Client: The target is a START domain-containing protein from Acrobeloides nanus: MNSVDIYGVTDTISSDSQYQNALKTAFNAFKEAMEIFNDPKFESKEDWKKEAQSEGATVHSKYFDYGKSYGELQVRWDDMFREDWEDVNHISDWNNNIAFAKIVHQITPNFDIVNYANNDVMVVKGRDFVVARLKRTVNGSGYIVAKSIDLPELPEIQNFVRGWIHLGAGRFAPHPTKPNVTIIDYIMCIDLKGYIPKMLVNTVMAKLVLKDYEQNKLHFEKKGVKK

The starting nanobody is: QVQLVESGGGLVQAGGSLRLACIASGRSISDFIMAWFRQAPGKEREFVAAISRSGGTTYYGESVKGRFTISRDNAKNTVYLQMNRLKPEDTAVYFCAANRASSKVVELTRLYDFWGQGTQVTVSS

Co-folded model of the target and the binder:
């Protein structure tokens, strides 16, 4: 597969590209994410268990390793969407949960490969991930979808456990009634690998998601402060 | 996109000093974390020192801390390694490296995108 069309936008790579399987992986992940976001039960939260909340954010799980989050941020959706796609290389400057983050290969304007890692959290060793990402704007909202790939040039490294993202997706939408407010919805289906008790995983992940929301709030709302 | 060329290596007696320079071309180093690594024969590359994009934070390997100082001059597109009180164990090829991404992890060779050819430092007893 060397070309994909998603909502009338095409990403094309060379017919002899080593990234054909990565493109297929990201395309299939994008289709899966859209099915989930468009399911009425996503919004109603039927079949989802609330795990945690803070002012402006909630976290839910469906079953082991499968969760979602909702958040509101005082920032334009298109500004946040653009920065989250483009500025991966600098995320560790402002996000205390990120040990490093790097765009490994920018292949098309809407398709890339990223390697990023979180820090150790309590007794859980930090994980790194190698993901193929696709982005689109659909019906006035931005979508970034990511799925893990095997990339032989990026083997496992000391001090990190290589995790596996079965599906990671973000929807960046304008708030229907609040000007300059973004509604952020995330889907996360992530195998952290290693021996971690199932009941601990969901609770710890929910707390980490809320801490990540706090880091995003500090970063993006600081940029939106009137001078 | 950036080329790195090290200079200032050579033969020095134990207890002596050397200053290495890494001159970059093609692109400004102001957007990079800059580092020095070294490799003795038959060993893996060892982290020596790194300096943040701004120059405000420096990092050192335990074996060189207190003896080596990394610095940067963005106007000259150059990174320096001042090496004092040199020991025979410091004998190695010294490499300059650049990481285009910000990172809280500086010692992993895989995170560095661009590398110089290296300069030999030999410390005689």
């Amino acid at each position: 597969m060397n070309s994909v069309d998603i909502y009338g936008v095409t990403d094309t790579i060379s017919s002899d590209s080593q990234y054909q399987n990565a493109l297929k992986t990201a395309f299939n992940a994008f289709k899966e994410a859209m099915e989930i976001f468009n399911d009425p039960k996503f919004e109603s939260k039927e079949d989802w268990k609330k795990e945690a909340q803070s002012e402006g954010a909630t976290v839910h799980s469906k079953y082991f390793d499968y969760g979602k989050s909702y958040g509101e941020l005082q920032v334009r959706w298109d500004d946040m969407f653009r920065e989250d796609w483009e500025d991966v290389n600098h995320i560790s400057d402002w996000n205390n949960n990120i040990a490093f983050a790097k765009i490994v290969h920018q292949i098309t304007p809407n398709f890339d490969i990223v390697n990023y890692a979180n820090n150790d959290v309590m007794v859980v060793k930090g994980r790194d991930f190698v993901v193929a990402r696709l982005k689109r704007t659909v019906n006035g909202s931005g979508y970034i979808v990511a799925k893990s790939i095997d990339l032989p040039e990026l083997p496992e490294i000391q001090n990190f456990v290589r995790g596996w993202i079965h599906l990671g997706a973000g929807r960046f939408a304008p708030h229907p009634t609040k000007p300059n407010v973004t509604i952020i919805d995330y889907i996360m289906c992530i195998d952290l690998k290693g021996y971690i008790p199932k009941m601990l995983v969901n609770t710890v992940m929910a707390k980490l998601v809320l801490k990540d929301y706090e880091q995003n709030k500090l970063h993006f709302e600081k940029k939106g402060v009137k001078k | 996109q950036v080329q790195l060329v090290e200079s200032g290596g050579g033969l020095v007696q134990a207890g002596g000093s050397l200053r290495l320079a890494c001159i970059a071309s093609g692109r400004s180093i102001s957007d990079f974390i800059m580092a020095w690594f070294r490799q003795a024969p038959g060993k893996e590359r060892e982290f020596v020192a790194a300096i943040s994009r701004s120059g405000g934070t420096t990092y050192y390997g335990e074996s060189v801390k207190g003896r080596f100082t990394i610095s940067r001059d963005n106007a000259k597109n150059t990174v320096y390694l001042q090496m004092n009180r040199l020991k025979p164990e410091d004998t190695a090829v010294y490499f300059c490296a650049a990481n285009r991404a910000s990172s809280k992890v500086v010692e992993l060779t895989r995170l560095y995108d661009f590398w110089g050819q290296g300069t030999q430092v030999t410390v005689s007893s």

Consultant: All structures and binding outcomes here are computed predictions rather than measurements.

Client: Numbering each chain sequentially, step one makes binder edits S103R, L108T and R110Y in CDR3. S103 hydrogen-bonds to target S92, L108 grazes target I157, and R110 pairs with target D128 while lying against L154 and I157. What happens?

Consultant: Predicted affinity falls sharply. No reliable pose emerges, so the contacts cannot identify a cause.

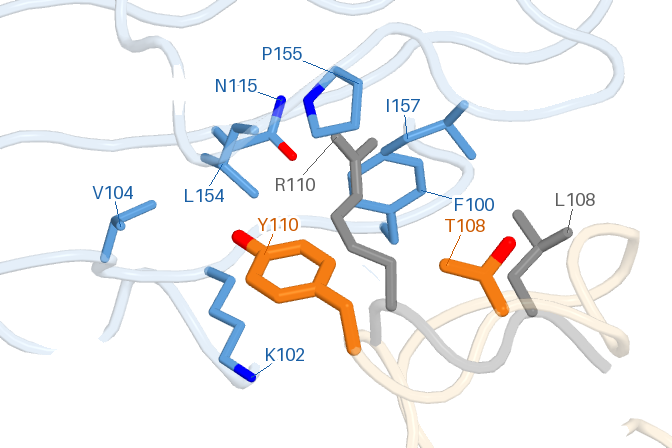
R110Y and L108T are shown with old side chains gray, new ones orange, and target residues including L154 and I157 blue. The close-ups each come from a single predicted structure, whose polar contacts are dashed; the discussion ignores those that don't recur across predictions.

Client: What about A101G, K104A and L111F? A101 touches target N89 and K102, K104 bonds to the target backbone at S92, N95, I98 and A99, and L111 meets target F100 and K102.

Consultant: They are predicted to impair binding greatly, leaving the pose uncertain. Trimming two side chains may remove support for the loop.

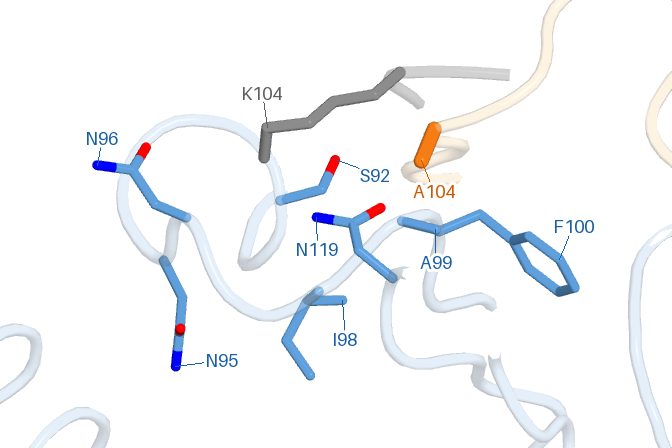
K104A is laid onto the parent's pose near target S92, N95 and A99.

Client: And N99L, R100D and S102R? N99 hydrogen-bonds to target K102, R100 to the backbone of target I103, and S102 to target N89, S92 and D93.

Consultant: Predicted affinity rises greatly, and this becomes the parent, the design that edits build on. The binder shifts: D100 rests against target H90 with a backbone hydrogen bond, R102 engages target S92, D93 and N96, and L99 has no stable contact. A long, positive side chain plausibly suits the helix around acidic D93, though no edit is isolated.

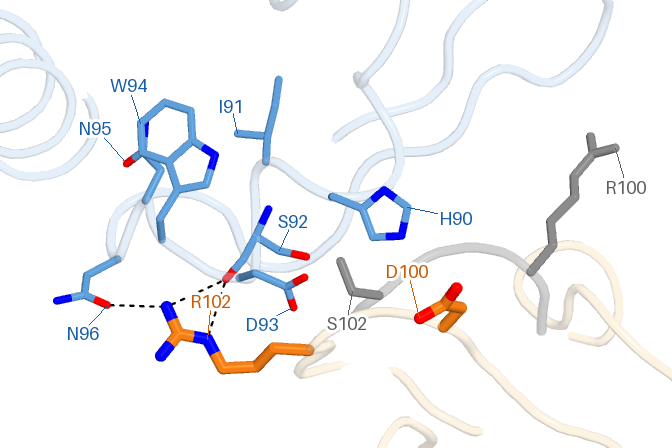
S102R and R100D appear with target H90, S92, D93 and N96.

Client: Step four brings R53Q, D100L and L108F. R53, in CDR2, forms a salt bridge with target D93, D100 lies against target H90, and L108 against target I157.

Consultant: The predicted effect is strongly negative, with no dependable pose. Neutral glutamine cannot keep the salt bridge, which may contribute.

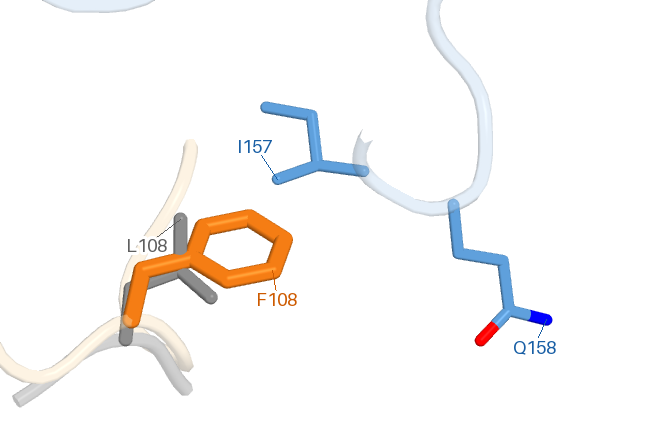
L108F is shown with target I157 and Q158.

Client: What of D100R, R102S and E107G? D100 and R102 hold the target's H90 to N96 stretch, while E107 has no regular partner.

Consultant: Predicted affinity falls steeply. The pose shifts and starting contacts with target N89 and S92 return, but R100 finds no lasting partner. Since L99 remains, the earlier gain probably involved positions 100 or 102, although E107G clouds that inference.

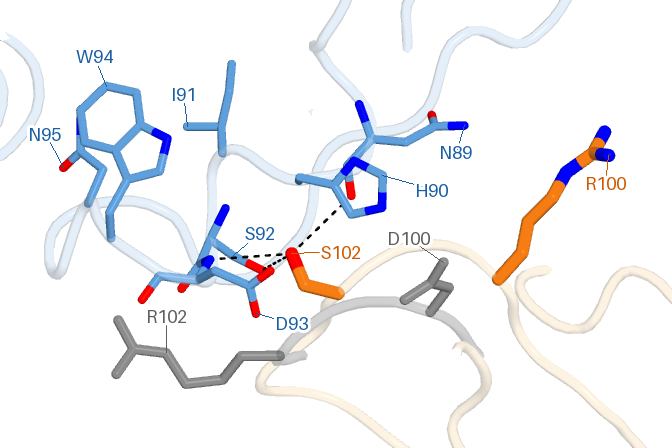
R102S and D100R appear beside target N89, H90, S92 and D93.

Client: Step six is S103I, R110Q and D113H. S103 brushes target A99 and F100, R110 now contacts target N115 and L154, and D113 pairs with target K102.

Consultant: This set is predicted to impair binding severely. Its placement is unresolved, but removing the negative charge facing the target lysine could be costly.

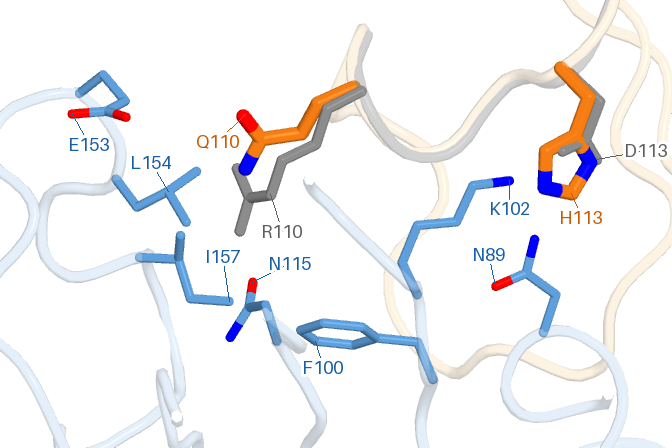
R110Q and D113H are laid onto the parent's pose near target K102, N115 and L154.

Client: How about S103F, V105Y and R110L? V105 nestles against target F100 and F160, and the other two sit as just described.

Consultant: The predicted effect is negative and large, without a trustworthy pose. Two added aromatic rings might crowd the loop, and leucine's side chain cannot hydrogen-bond to target N115.

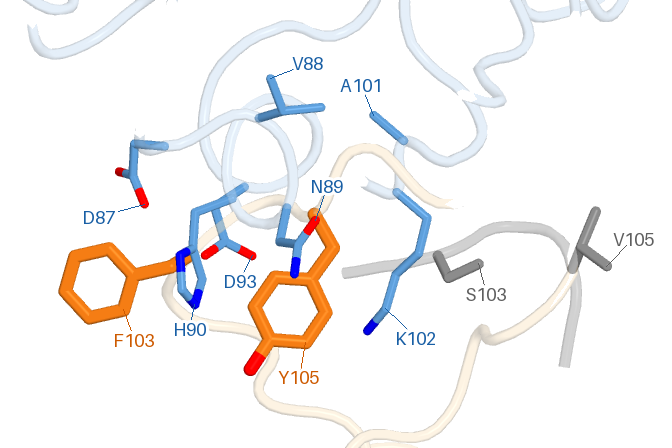
V105Y and S103F are overlaid on the parent's pose with target N89, H90 and D93.

Client: Step eight has S28T, R102K and R110H. S28, in CDR1, has no stable contact. R102 meets target S92, D93 and N96, and R110 meets target N115 and L154.

Consultant: These are predicted to improve binding, and all three enter the parent. Binder K102 keeps target S92 and D93 but drops N96, H110 retains both partners, and T28 stays unengaged. Smaller side chains may fit more comfortably, but the contacts do not explain the gain.

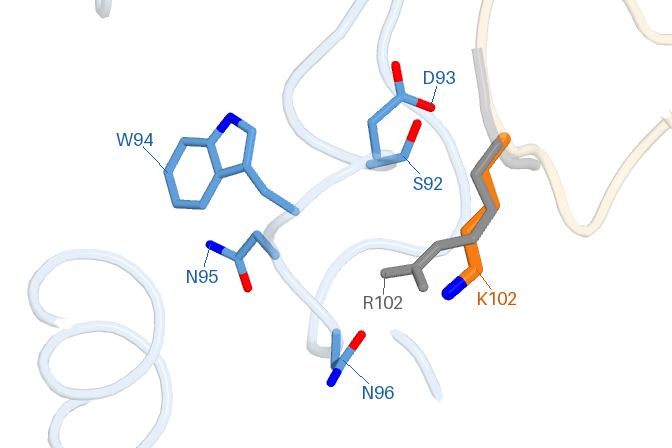
R102K is shown with target S92, D93 and N96.

Client: What follows from S103Y, K104Q and D113N? S103 skims target A99 and F100, K104 pairs backbones with target A99, and D113 bridges to target K102.

Consultant: Predicted affinity falls a long way, and no clear pose forms. Asparagine keeps aspartate's shape without its charge, again suggesting that the salt bridge matters, though the other edits may share responsibility.

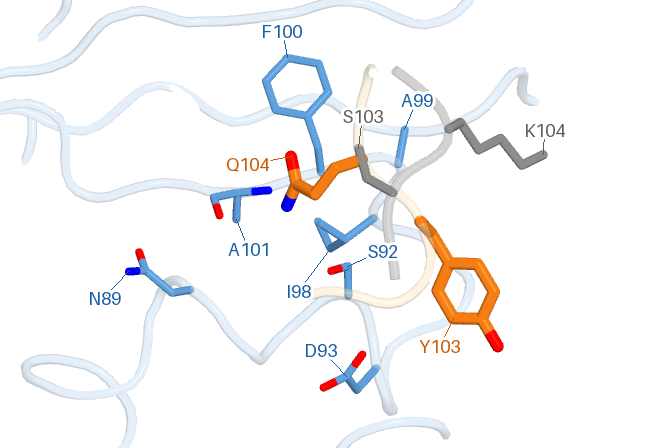
K104Q and S103Y are laid onto the parent's pose near target A99 and F100.

Client: And D100E, L108T and H110V? On the target, D100 touches H90, L108 touches I157, and H110 touches N115 and L154.

Consultant: A large negative effect is predicted. E100 keeps H90 and V110 keeps L154, but the N115 bond disappears and T108 leaves I157. Threonine is probably too short and polar for that hydrophobic contact.

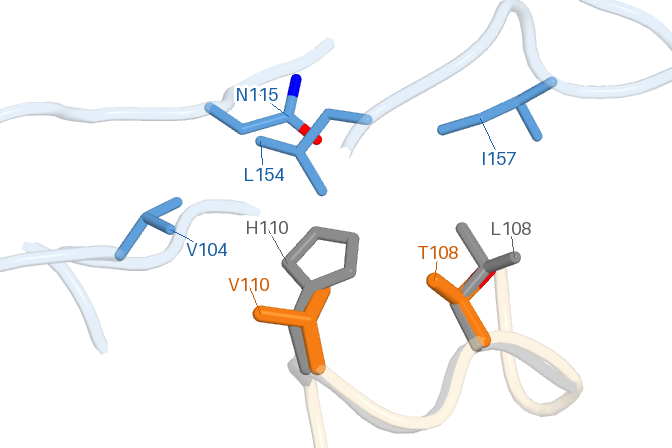
H110V and L108T appear with target N115, L154 and I157.

Client: Step eleven combines R53W, K102S and H110V. R53 pairs with target D93, binder K102 lies along target S92 and D93, and H110 bonds to target N115.

Consultant: Together they are predicted to impair binding heavily. The pose is uncertain, but losing both positive charges near D93 is a plausible cause.

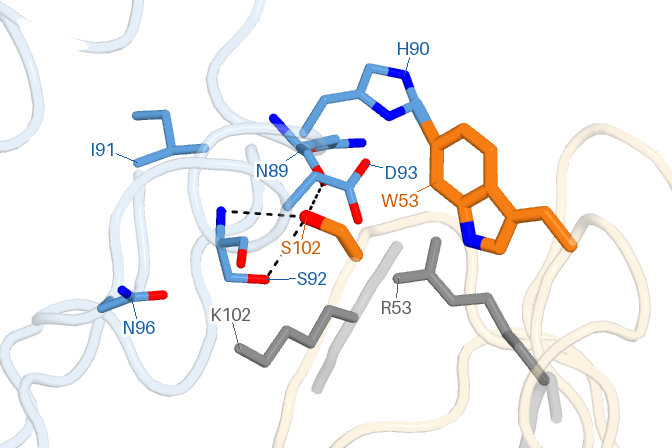
K102S and R53W are shown near target S92 and D93.

Client: What about R53K, K104R and H110Q? The old residues' target partners are D93, A99, and N115 with L154, respectively.

Consultant: Predicted affinity falls sharply. R104 keeps A99 and adds a hydrogen bond to target N119, yet K53 hardly reaches D93 and Q110 loses N115. Position 53 may need arginine's reach as well as its charge.

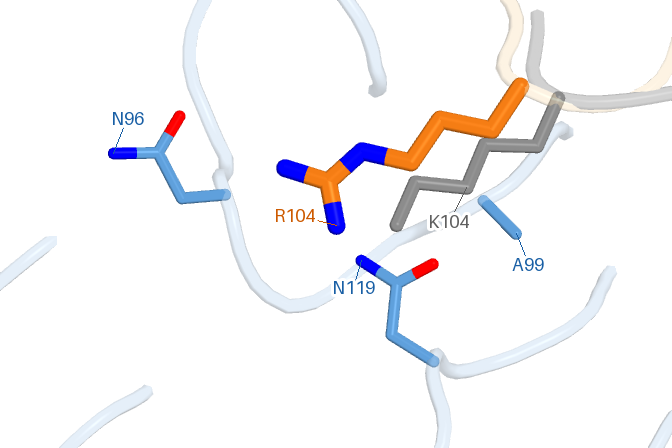
K104R is shown with target N96, A99 and N119.

Client: And R53D, S103G and V105I? R53 bridges to target D93, S103 grazes target A99 and F100, and V105 contacts target F100 and F160.

Consultant: The predicted effect is strongly negative. I105 adds target A99 and L108 adds target F100, but D53 leaves D93, perhaps repelled. Binder K102 also loses target S92, and K104 its backbone bond to A99.

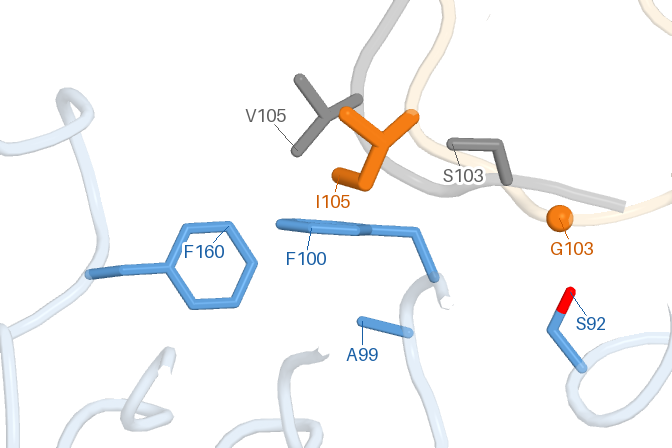
V105I and S103G appear with target S92, A99, F100 and F160.

Client: How do R53L, S103G and L108I fare? R53 and S103 start with those same partners, and L108 rests on target I157.

Consultant: Predicted affinity falls far below the parent's. I108 touches target F100 and I157, while L53 loses D93. Binder K102 and K104 lose the same contacts as in the previous step, suggesting that flexible glycine, the missing salt bridge, or both loosen the loop.

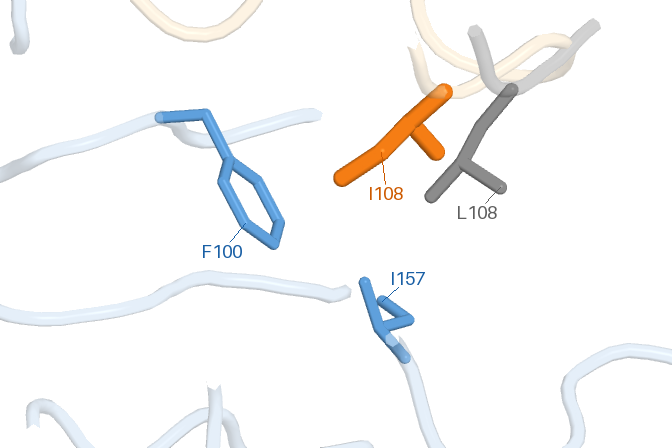
L108I is shown with target F100 and I157.

Client: Which design comes out best?

Consultant: The step eight design, predicted to bind far better than the start, carries S28T, N99L, R100D, S102K and R110H: QVQLVESGGGLVQAGGSLRLACIASGRTISDFIMAWFRQAPGKEREFVAAISRSGGTTYYGESVKGRFTISRDNAKNTVYLQMNRLKPEDTAVYFCAALDAKSKVVELTHLYDFWGQGTQVTVSS

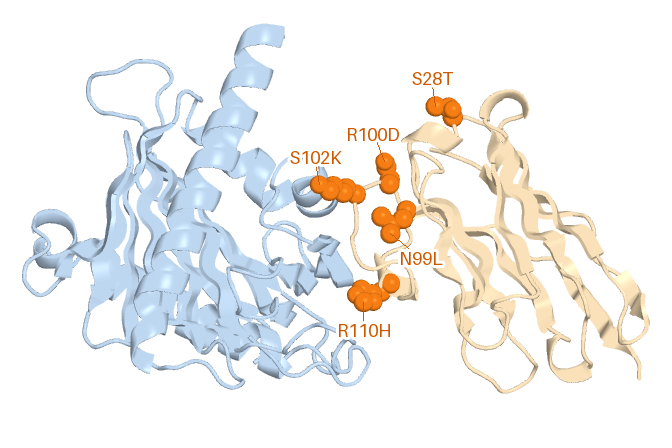
The whole complex shows the target pale blue, the binder pale orange, and side chains differing from the start as orange spheres.

Client: What does this target want from a binder?

Consultant: The predictions favor an interface carried mostly by CDR3, with salt bridges from binder R53 to target D93 and binder D113 to target K102. They favor aspartate at 100 against target H90, a long positive side chain at 102 along target S92 and D93, and K104's backbone paired with target A99. Hydrophobic V105, L108 and L111 cover target F100, F160 and I157, while histidine at 110 bonds to target N115 and touches L154.

They disfavor combinations that replace R53, neutralize D113, or swap S103 for glycine or something bulky, even when hydrophobic contacts grow elsewhere. Because the edits come in groups, each single-position preference remains an inference.